# Fitting a nanobody to a Spo0A C-terminal domain

How can a binder grip a surface that is largely charged and polar? The site on this target, the sporulation initiation factor Spo0A C-terminal domain-containing protein of Anaerostipes caccae, is mostly helical and displays arginine, lysine, histidine and aspartate. Such groups are comfortable in water, so a binder that covers them must offer something in return.

Target sequence: MIHINQLLNQTVSGTQHLDLSGKISKLLKQLGITPNLKGYLYLRQAIEIGVRDPSVFDGITKRLYPHIAEQNHTTSTSVERTIRHAIDTVWSKGNKELFWSITQTCTMERPTNSQFIIQLAEYFTEY

Starting nanobody (VHH): QVQLVESGGGLVQSGDSLRLSCTASGRTISTYLMGWYRQAPGKRRELVADIFDESSIYYADSVKGRFTISRDNTKDTVYLQMNSLKPEDTAVYYCNAYNIETEEEYWGKGTQVTVSS

Modelled complex:
């Protein structure tokens, strides 16, 4: 069964409404993160993991990034800097106002990687 | 192929300043995330600072307010201005060029910075 993950993805994606991964993907696109960039992939994984297991937020650098790096055959440094660039793109060219609207933040400042990931994970936990 | 050549390292006293330069050859680096890493003896290599453009700059907490990264794309050169140097800053400093889209990565051979007390 060399395609079990592919088969599972097909059955999950075939639901009558977007699953969690699909909802996260739609929001990242609405924020202005291009779907073909590695930053999009890493952010989707980070947010999804955080929704399913919020304890990873106790150690984003020591637990979350290494886990994503292992899944993608890369390094924690690459995960961090690629996510950071994707978030910078939202603040320079994307829809940062949408981020503030959906997370109910009071500050106009660019969030840290951790703040961005945690606040979006909380959003999907509540909705 | 990108080759990165660091310069500007040396021996200085605590409180002194140094300016490191890294010049790229073989390919323009204007589209790369450029960075400085350092490795002290017996320690892991750590990110010090990186820069994509003037709106995308990162500093490690240990160097914020003392170090400044900048780049000159017309010269394919990235700089690290290091002020208020401490003995803890003693390390080999490496230049890094990273393409965020392809994950293509290049390293310089490093330049030694030694800060005496």
């Amino acid at each position: 069964m060399i395609h079990i993950n592919q088969l599972l993805n097909q059955t999950v994606s075939g639901t009558q409404h977007l699953d969690l991964s699909g909802k996260i993907s739609k929001l990242l696109k609405q924020l202005g993160i291009t779907p073909n960039l590695k930053g999009y992939l890493y952010l989707r994984q980070a947010i999804e993991i955080g929704v399913r297991d919020p304890s990873v937020f106790d150690g984003i650098t020591k637990r979350l990034y290494p886990h994503i790096a292992e899944q993608n055959h890369t390094t924690s440094t690459s995960v961090e800097r690629t996510i950071r660039h994707a978030i910078d793109t939202v603040w320079s060219k994307g829809n940062k106002e949408l981020f503030w609207s959906i997370t109910q933040t009071c500050t106009m400042e660019r969030p840290t990687n951790s703040q961005f990931i945690i606040q979006l994970a909380e959003y999907f936990t509540e909705y | 192929q990108v080759q990165l050549v660091e310069s500007g390292g040396g021996l200085v006293q605590s409180g002194d300043s140094l300016r490191l330069s890294c010049t790229a050859s073989g390919r323009t680096i204007s589209t790369y995330l450029m960075g400085w890493y350092r490795q002290a003896p017996g320690k892991r290599r750590e990110l010090v600072a990186d820069i994509f453009d003037e709106s995308s700059i990162y500093y490690a907490d240990s160097v914020k307010g003392r170090f400044t990264i900048s780049r000159d794309n017309t010269k394919d050169t990235v700089y690290l201005q290091m002020n208020s140097l401490k003995p803890e800053d003693t390390a080999v400093y490496y230049c890094n060029a990273y393409n965020i889209e392809t994950e293509e990565e290049y390293w310089g051979k490093g330049t030694q910075v030694t800060v005496s007390s």

Numbering runs sequentially along each chain, without an antibody numbering scheme. All structures and binding outcomes here are computed, and none is measured. Each step edits the best design so far and is compared with it.

## Step 1: Y32D

Q: The binder's Tyr32, in CDR1, has no steady contact with the target. Is the binder with Y32D predicted to be weaker or stronger?

A: Much weaker, with no reliable pose, so Tyr32 stays. The contacts do not explain this; the ring may support the loop's shape.

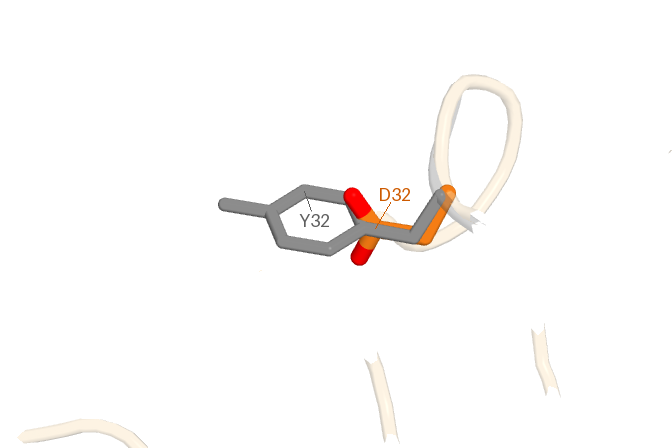
Y32D laid onto the earlier pose, with the old side chain gray, the new one orange and no target residue (blue in these close-ups) near enough to draw. Dashes in these pictures mark polar contacts in a single prediction; a bond that most other predictions lack is treated as absent in the text.

## Step 2: N96E

Q: The binder's Asn96, in CDR3, hydrogen-bonds to the target's Arg81. Is predicted binding preserved, improved or reduced following N96E?

A: Greatly reduced, and the edit is dropped. No convincing complex emerges. Glutamate complements arginine in charge, but its extra length may not fit here.

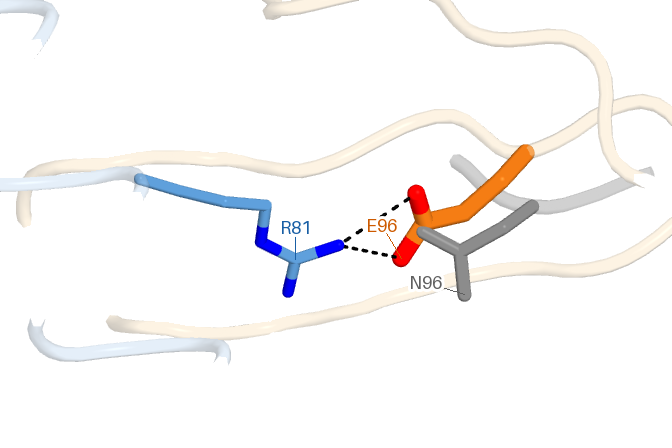
N96E beside the target's Arg81.

## Step 3: Y58V

Q: The binder's Tyr58, in CDR2, rests against the target's Arg84. Is the modelled effect of Y58V on affinity enhancing, neutral or detrimental?

A: Strongly detrimental, so Tyr58 remains. The binder's placement becomes uncertain, probably because valine lacks the reach and flat face that let a ring lie along arginine.

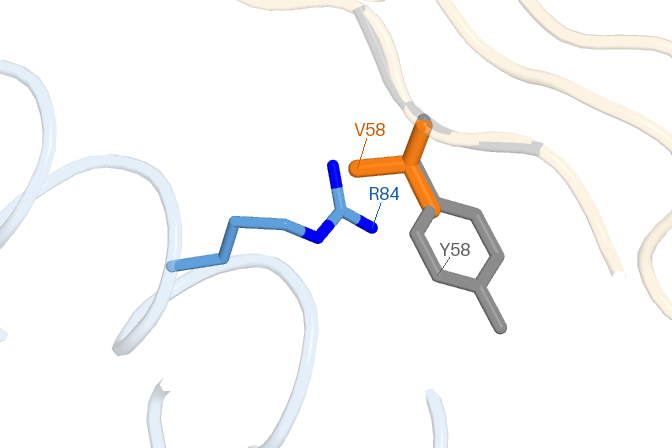
Y58V laid onto the earlier pose, with the target's Arg84.

## Step 4: D50S

Q: The binder's Asp50, in CDR2, forms a salt bridge with the target's Arg84. Categorise D50S by prediction: affinity-enhancing, affinity-reducing or affinity-neutral.

A: Sharply affinity-reducing, and Asp50 is kept. The variant finds no dependable binding position. Serine is short and neutral, and likely leaves the arginine's charge uncompensated.

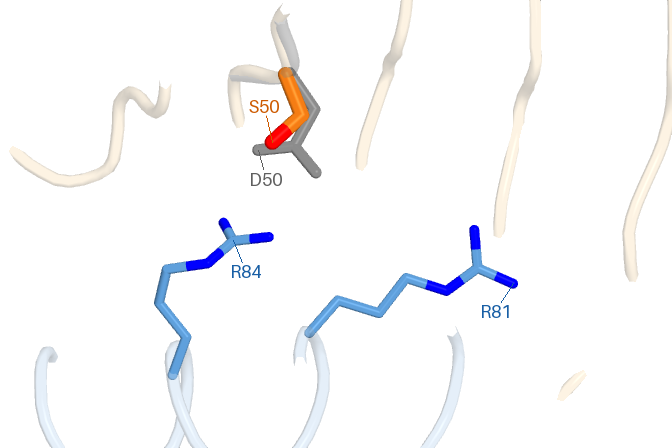
D50S laid onto the earlier pose, with the target's Arg81 and Arg84.

## Step 5: F52V

Q: The binder's Phe52, in CDR2, lies against the target's His85. Suppose F52V were present. Would you expect a poorer binder?

A: Yes, a far poorer one in the prediction, so Phe52 stays. No trustworthy pose results. Valine is also hydrophobic, which suggests that the ring's size or shape matters.

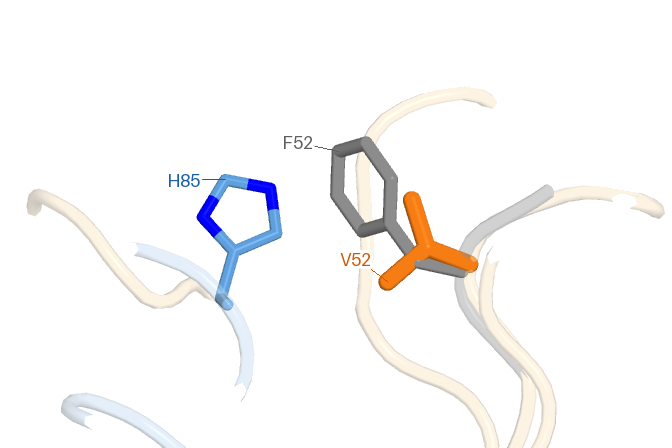
F52V laid onto the earlier pose, with the target's His85.

## Step 6: L33F

Q: The binder's Leu33, in CDR1, touches the target's Arg81. Can you tell whether L33F makes the modelled binding weaker?

A: Yes, much weaker, and the edit is discarded. The complex is no longer clearly defined. Aromatic rings often suit arginine, but this space may be too tight for one.

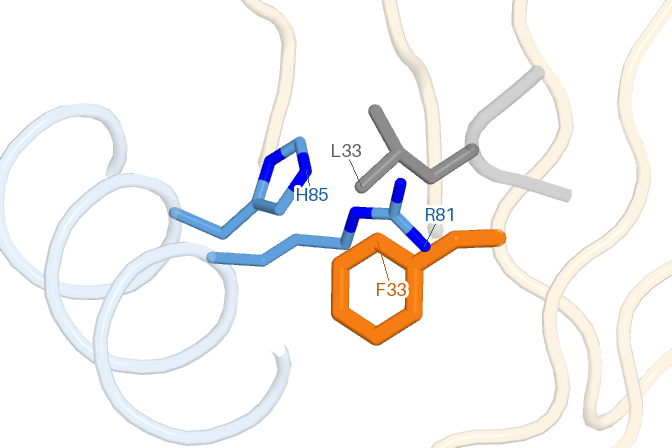
L33F with the target's Arg81 and His85.

## Step 7: Y98E

Q: The binder's Tyr98, in CDR3, contacts the target's Ser78 and Arg81 and hydrogen-bonds to its Thr82. Weaker or stronger, by prediction: the binder with Y98E?

A: Far weaker, without a credible pose, so Tyr98 is retained. Glutamate probably gives up nonpolar packing and puts a charge where shedding water is costly.

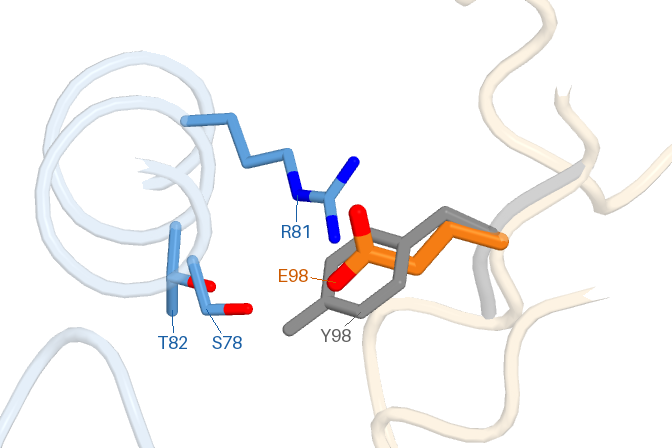
Y98E laid onto the earlier pose, with the target's Ser78, Arg81 and Thr82.

## Step 8: E101Y

Q: The binder's Glu101, in CDR3, only grazes the target's Leu37 and Lys38. Is computed binding preserved, improved or reduced following E101Y?

A: Improved, and E101Y is carried forward. Tyr101 settles against the target's loop residues Asn36 and Leu37. The binder's Ile100 trades its contact with the target's Thr82 for Leu37 and gains a backbone-to-backbone hydrogen bond with Lys38, while the binder's Tyr98 now packs against Thr82. The ring plausibly covers the target loop better than glutamate and steadies CDR3.

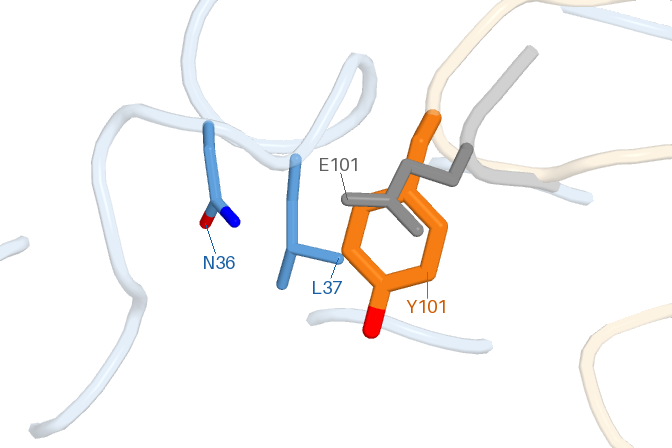
E101Y with the target's Asn36 and Leu37.

## Step 9: Y98P

Q: The binder's Tyr98 sits against the target's Ser78, Arg81 and Thr82. Classify the predicted effect of Y98P on affinity: enhancing, neutral or detrimental?

A: Severely detrimental, so the edit is left behind. No well-supported pose appears. Proline has little reach, lacks a backbone NH and may distort CDR3.

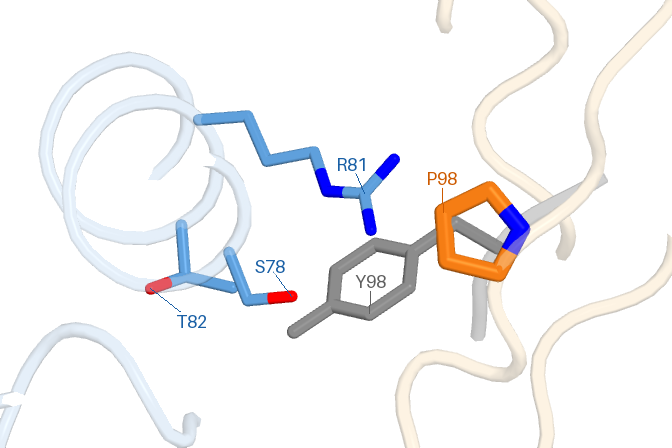
Y98P laid onto the earlier pose, with the target's Ser78, Arg81 and Thr82.

## Step 10: I100L

Q: The binder's Ile100, in CDR3, touches the target's Leu37 and His85, and its backbone hydrogen-bonds to that of Lys38. Is I100L modelled as affinity-enhancing, affinity-reducing or affinity-neutral?

A: Affinity-enhancing, so it joins E101Y in the best design so far. Leu100 keeps the backbone bond and the His85 contact, and packs against Thr82 instead of Leu37. Branching farther from the backbone may fit the same nonpolar bulk more snugly against the helix.

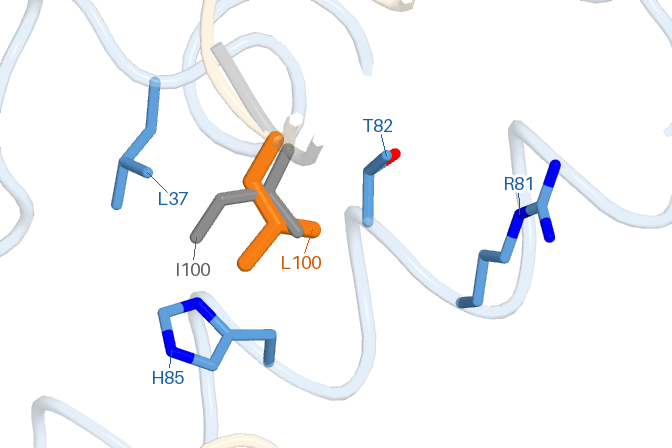
I100L with the target's Leu37, Arg81, Thr82 and His85.

## Step 11: E103W

Q: The binder's Glu103, in CDR3, contacts the target's Lys38 and Tyr42 and hydrogen-bonds to Tyr42 and Thr74. With E103W, would the prediction be a poorer binder?

A: Yes, a much poorer one, and Glu103 stays. Trp103 lies against the target's Lys38 and Leu41 but makes neither hydrogen bond. The binder's Tyr98 loses its packing on the helix, although framework residues Tyr37 and Leu47 gain contacts. The bulky ring seems to shift the interface while removing a polar anchor.

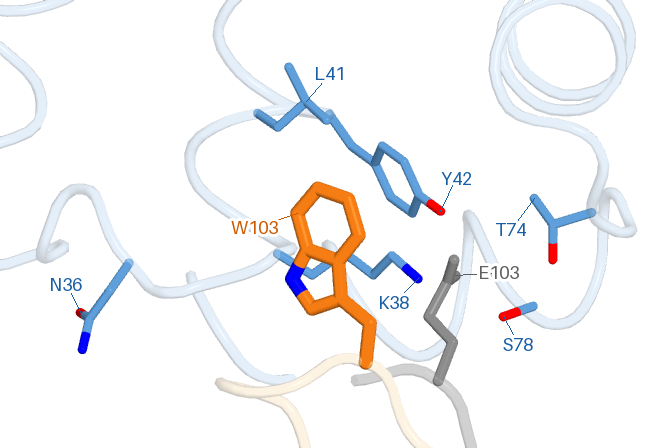
E103W with target residues including Lys38, Leu41, Tyr42 and Thr74.

## Step 12: S56T

Q: The binder's Ser56, in CDR2, touches and hydrogen-bonds to the target's Asp88. Might S56T make this a weaker binder in the model?

A: Yes, weaker, so Ser56 is kept. Thr56 loses Asp88 and merely brushes the target's His85 and Ser92. The binder's Asp53 gains a salt bridge with the target's Lys93, while its Tyr98 leaves the target's Ser78. The added methyl may keep the hydroxyl from lining up with Asp88.

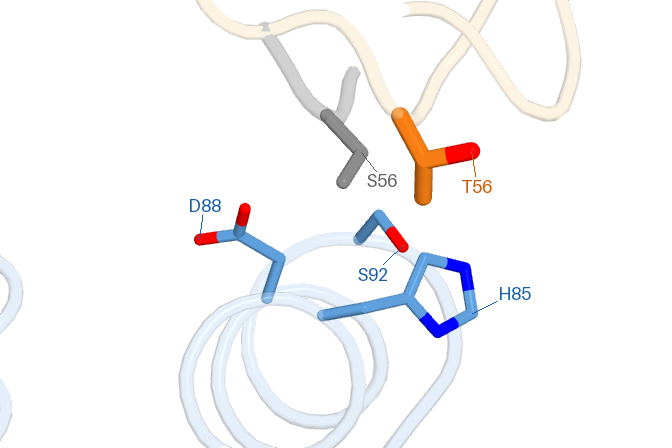
S56T with the target's His85, Asp88 and Ser92.

## Step 13: N96Q

Q: The binder's Asn96 hydrogen-bonds to the target's Arg81. Should the binder with N96Q be predicted weaker or stronger?

A: Much weaker, so Asn96 remains. Gln96 still bonds to Arg81, but the binder's Glu105 loses its salt bridge to that arginine, while its Asp50 gains one and its Tyr37 adds packing. Glutamine and glutamate are both one carbon longer than asparagine, so length is the likely shared problem.

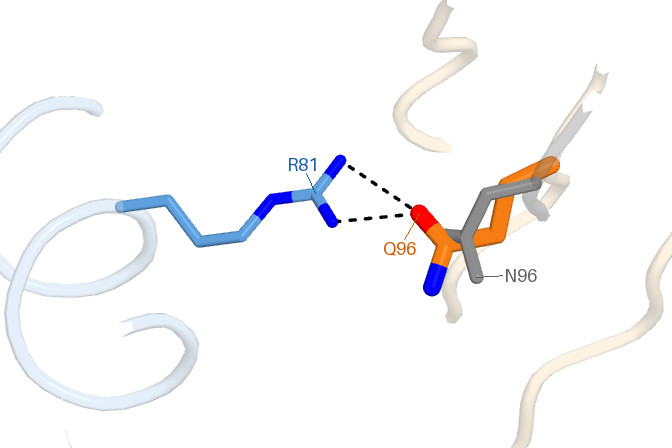
N96Q beside the target's Arg81.

## Step 14: L100H

Q: The binder's Leu100 rests on the target's Thr82 and His85, with a backbone bond to Lys38. Is modelled binding preserved, improved or reduced following L100H?

A: Heavily reduced, and Leu100 stays. The binder cannot be placed with confidence. A rigid, polar ring probably suits this spot less well than aliphatic leucine or isoleucine.

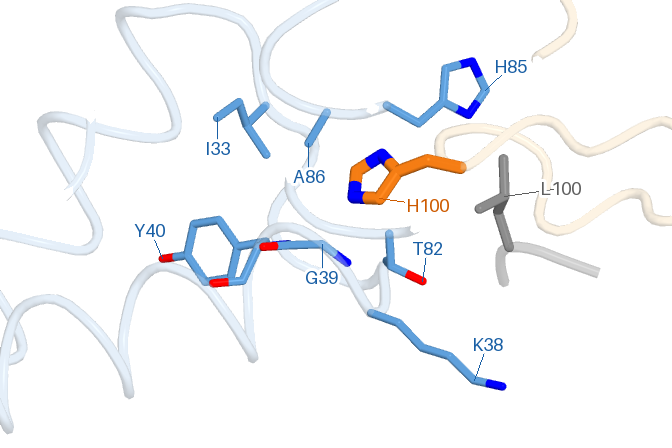
L100H among target residues including Lys38, Thr82 and His85.

## Step 15: Y98L

Q: The binder's Tyr98 still contacts the target's Ser78, Arg81 and Thr82. Classify the computed effect of Y98L on affinity: enhancing, neutral or detrimental?

A: Enhancing, and Y98L is adopted. Of those residues Leu98 touches only Arg81, but the binder's Leu47 and Asp50 now pack against that arginine too, and Asp50 adds a salt bridge to it. Leucine may give Arg81 room to settle while preserving the nonpolar packing and backbone shape that glutamate and proline, respectively, put at risk.

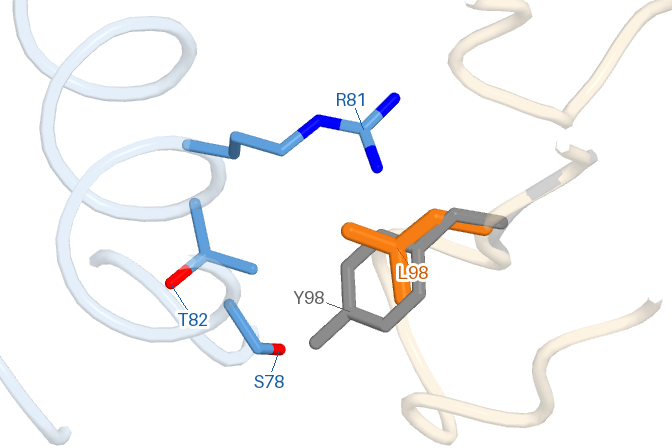
Y98L with the target's Ser78, Arg81 and Thr82.

## Step 16: S56D

Q: The binder's Ser56 retains its contact and hydrogen bond with the target's Asp88. Categorise S56D by prediction: affinity-enhancing, affinity-reducing or affinity-neutral.

A: Affinity-reducing, so the edit is not kept. Asp56 forms a salt bridge with the target's Arg84 and a hydrogen bond with His85, yet sits close to the like-charged Asp88. Repulsion probably offsets those gains and, as with threonine, the hydrogen bond to Asp88 is gone.

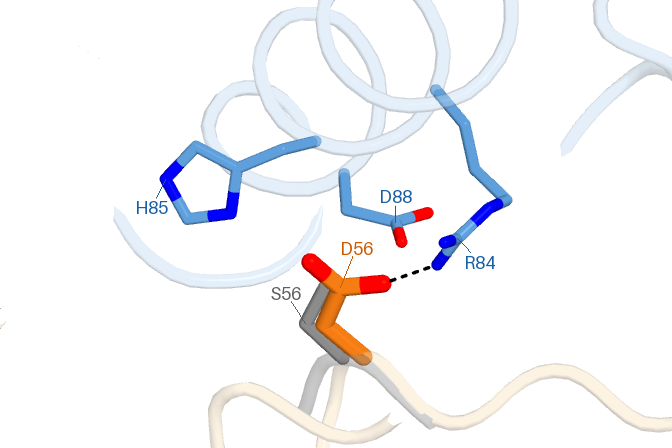
S56D with the target's Arg84, His85 and Asp88.

## What the target wants

The best design overall carries Y98L/I100L/E101Y. It is predicted to bind far better than the start, with a confidently modelled interface.

Final sequence: QVQLVESGGGLVQSGDSLRLSCTASGRTISTYLMGWYRQAPGKRRELVADIFDESSIYYADSVKGRFTISRDNTKDTVYLQMNSLKPEDTAVYYCNALNLYTEEEYWGKGTQVTVSS

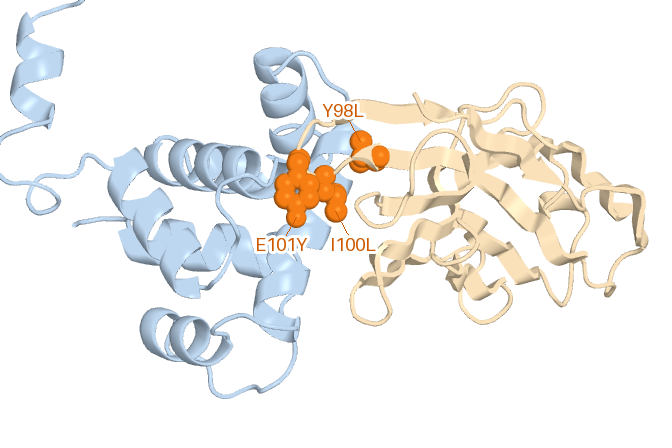
The final complex, with the target pale blue, the binder pale orange and the side chains that differ from the start as orange spheres.

The predictions favor a close-fitting surround for the target's Arg81. On the binder, Leu33, Leu47 and Leu98 supply nonpolar packing, Tyr37 and the short Asn96 supply hydrogen bonds, and Asp50 and Glu105 supply negative charge. The target's Arg84 pairs with the binder's Asp50 and Tyr58 ring, its His85 with the Phe52 ring, and its Asp88 with the small hydroxyl of Ser56.

In CDR3, they favor leucine at 100 against the target's Thr82 and His85, tyrosine at 101 over its Asn36 and Leu37, and glutamate at 103 to bond with its Tyr42, Thr74 and Ser78.

They disfavor extra bulk at binder positions 33, 56, 96 and 103, shrinking the rings at 52 and 58, and removing the charge at 50. They also disfavor acids at 32, 56, 96 and 98, proline at 98 and histidine at 100. Even beside the target's arginines, an added negative charge appears to be no substitute for fit.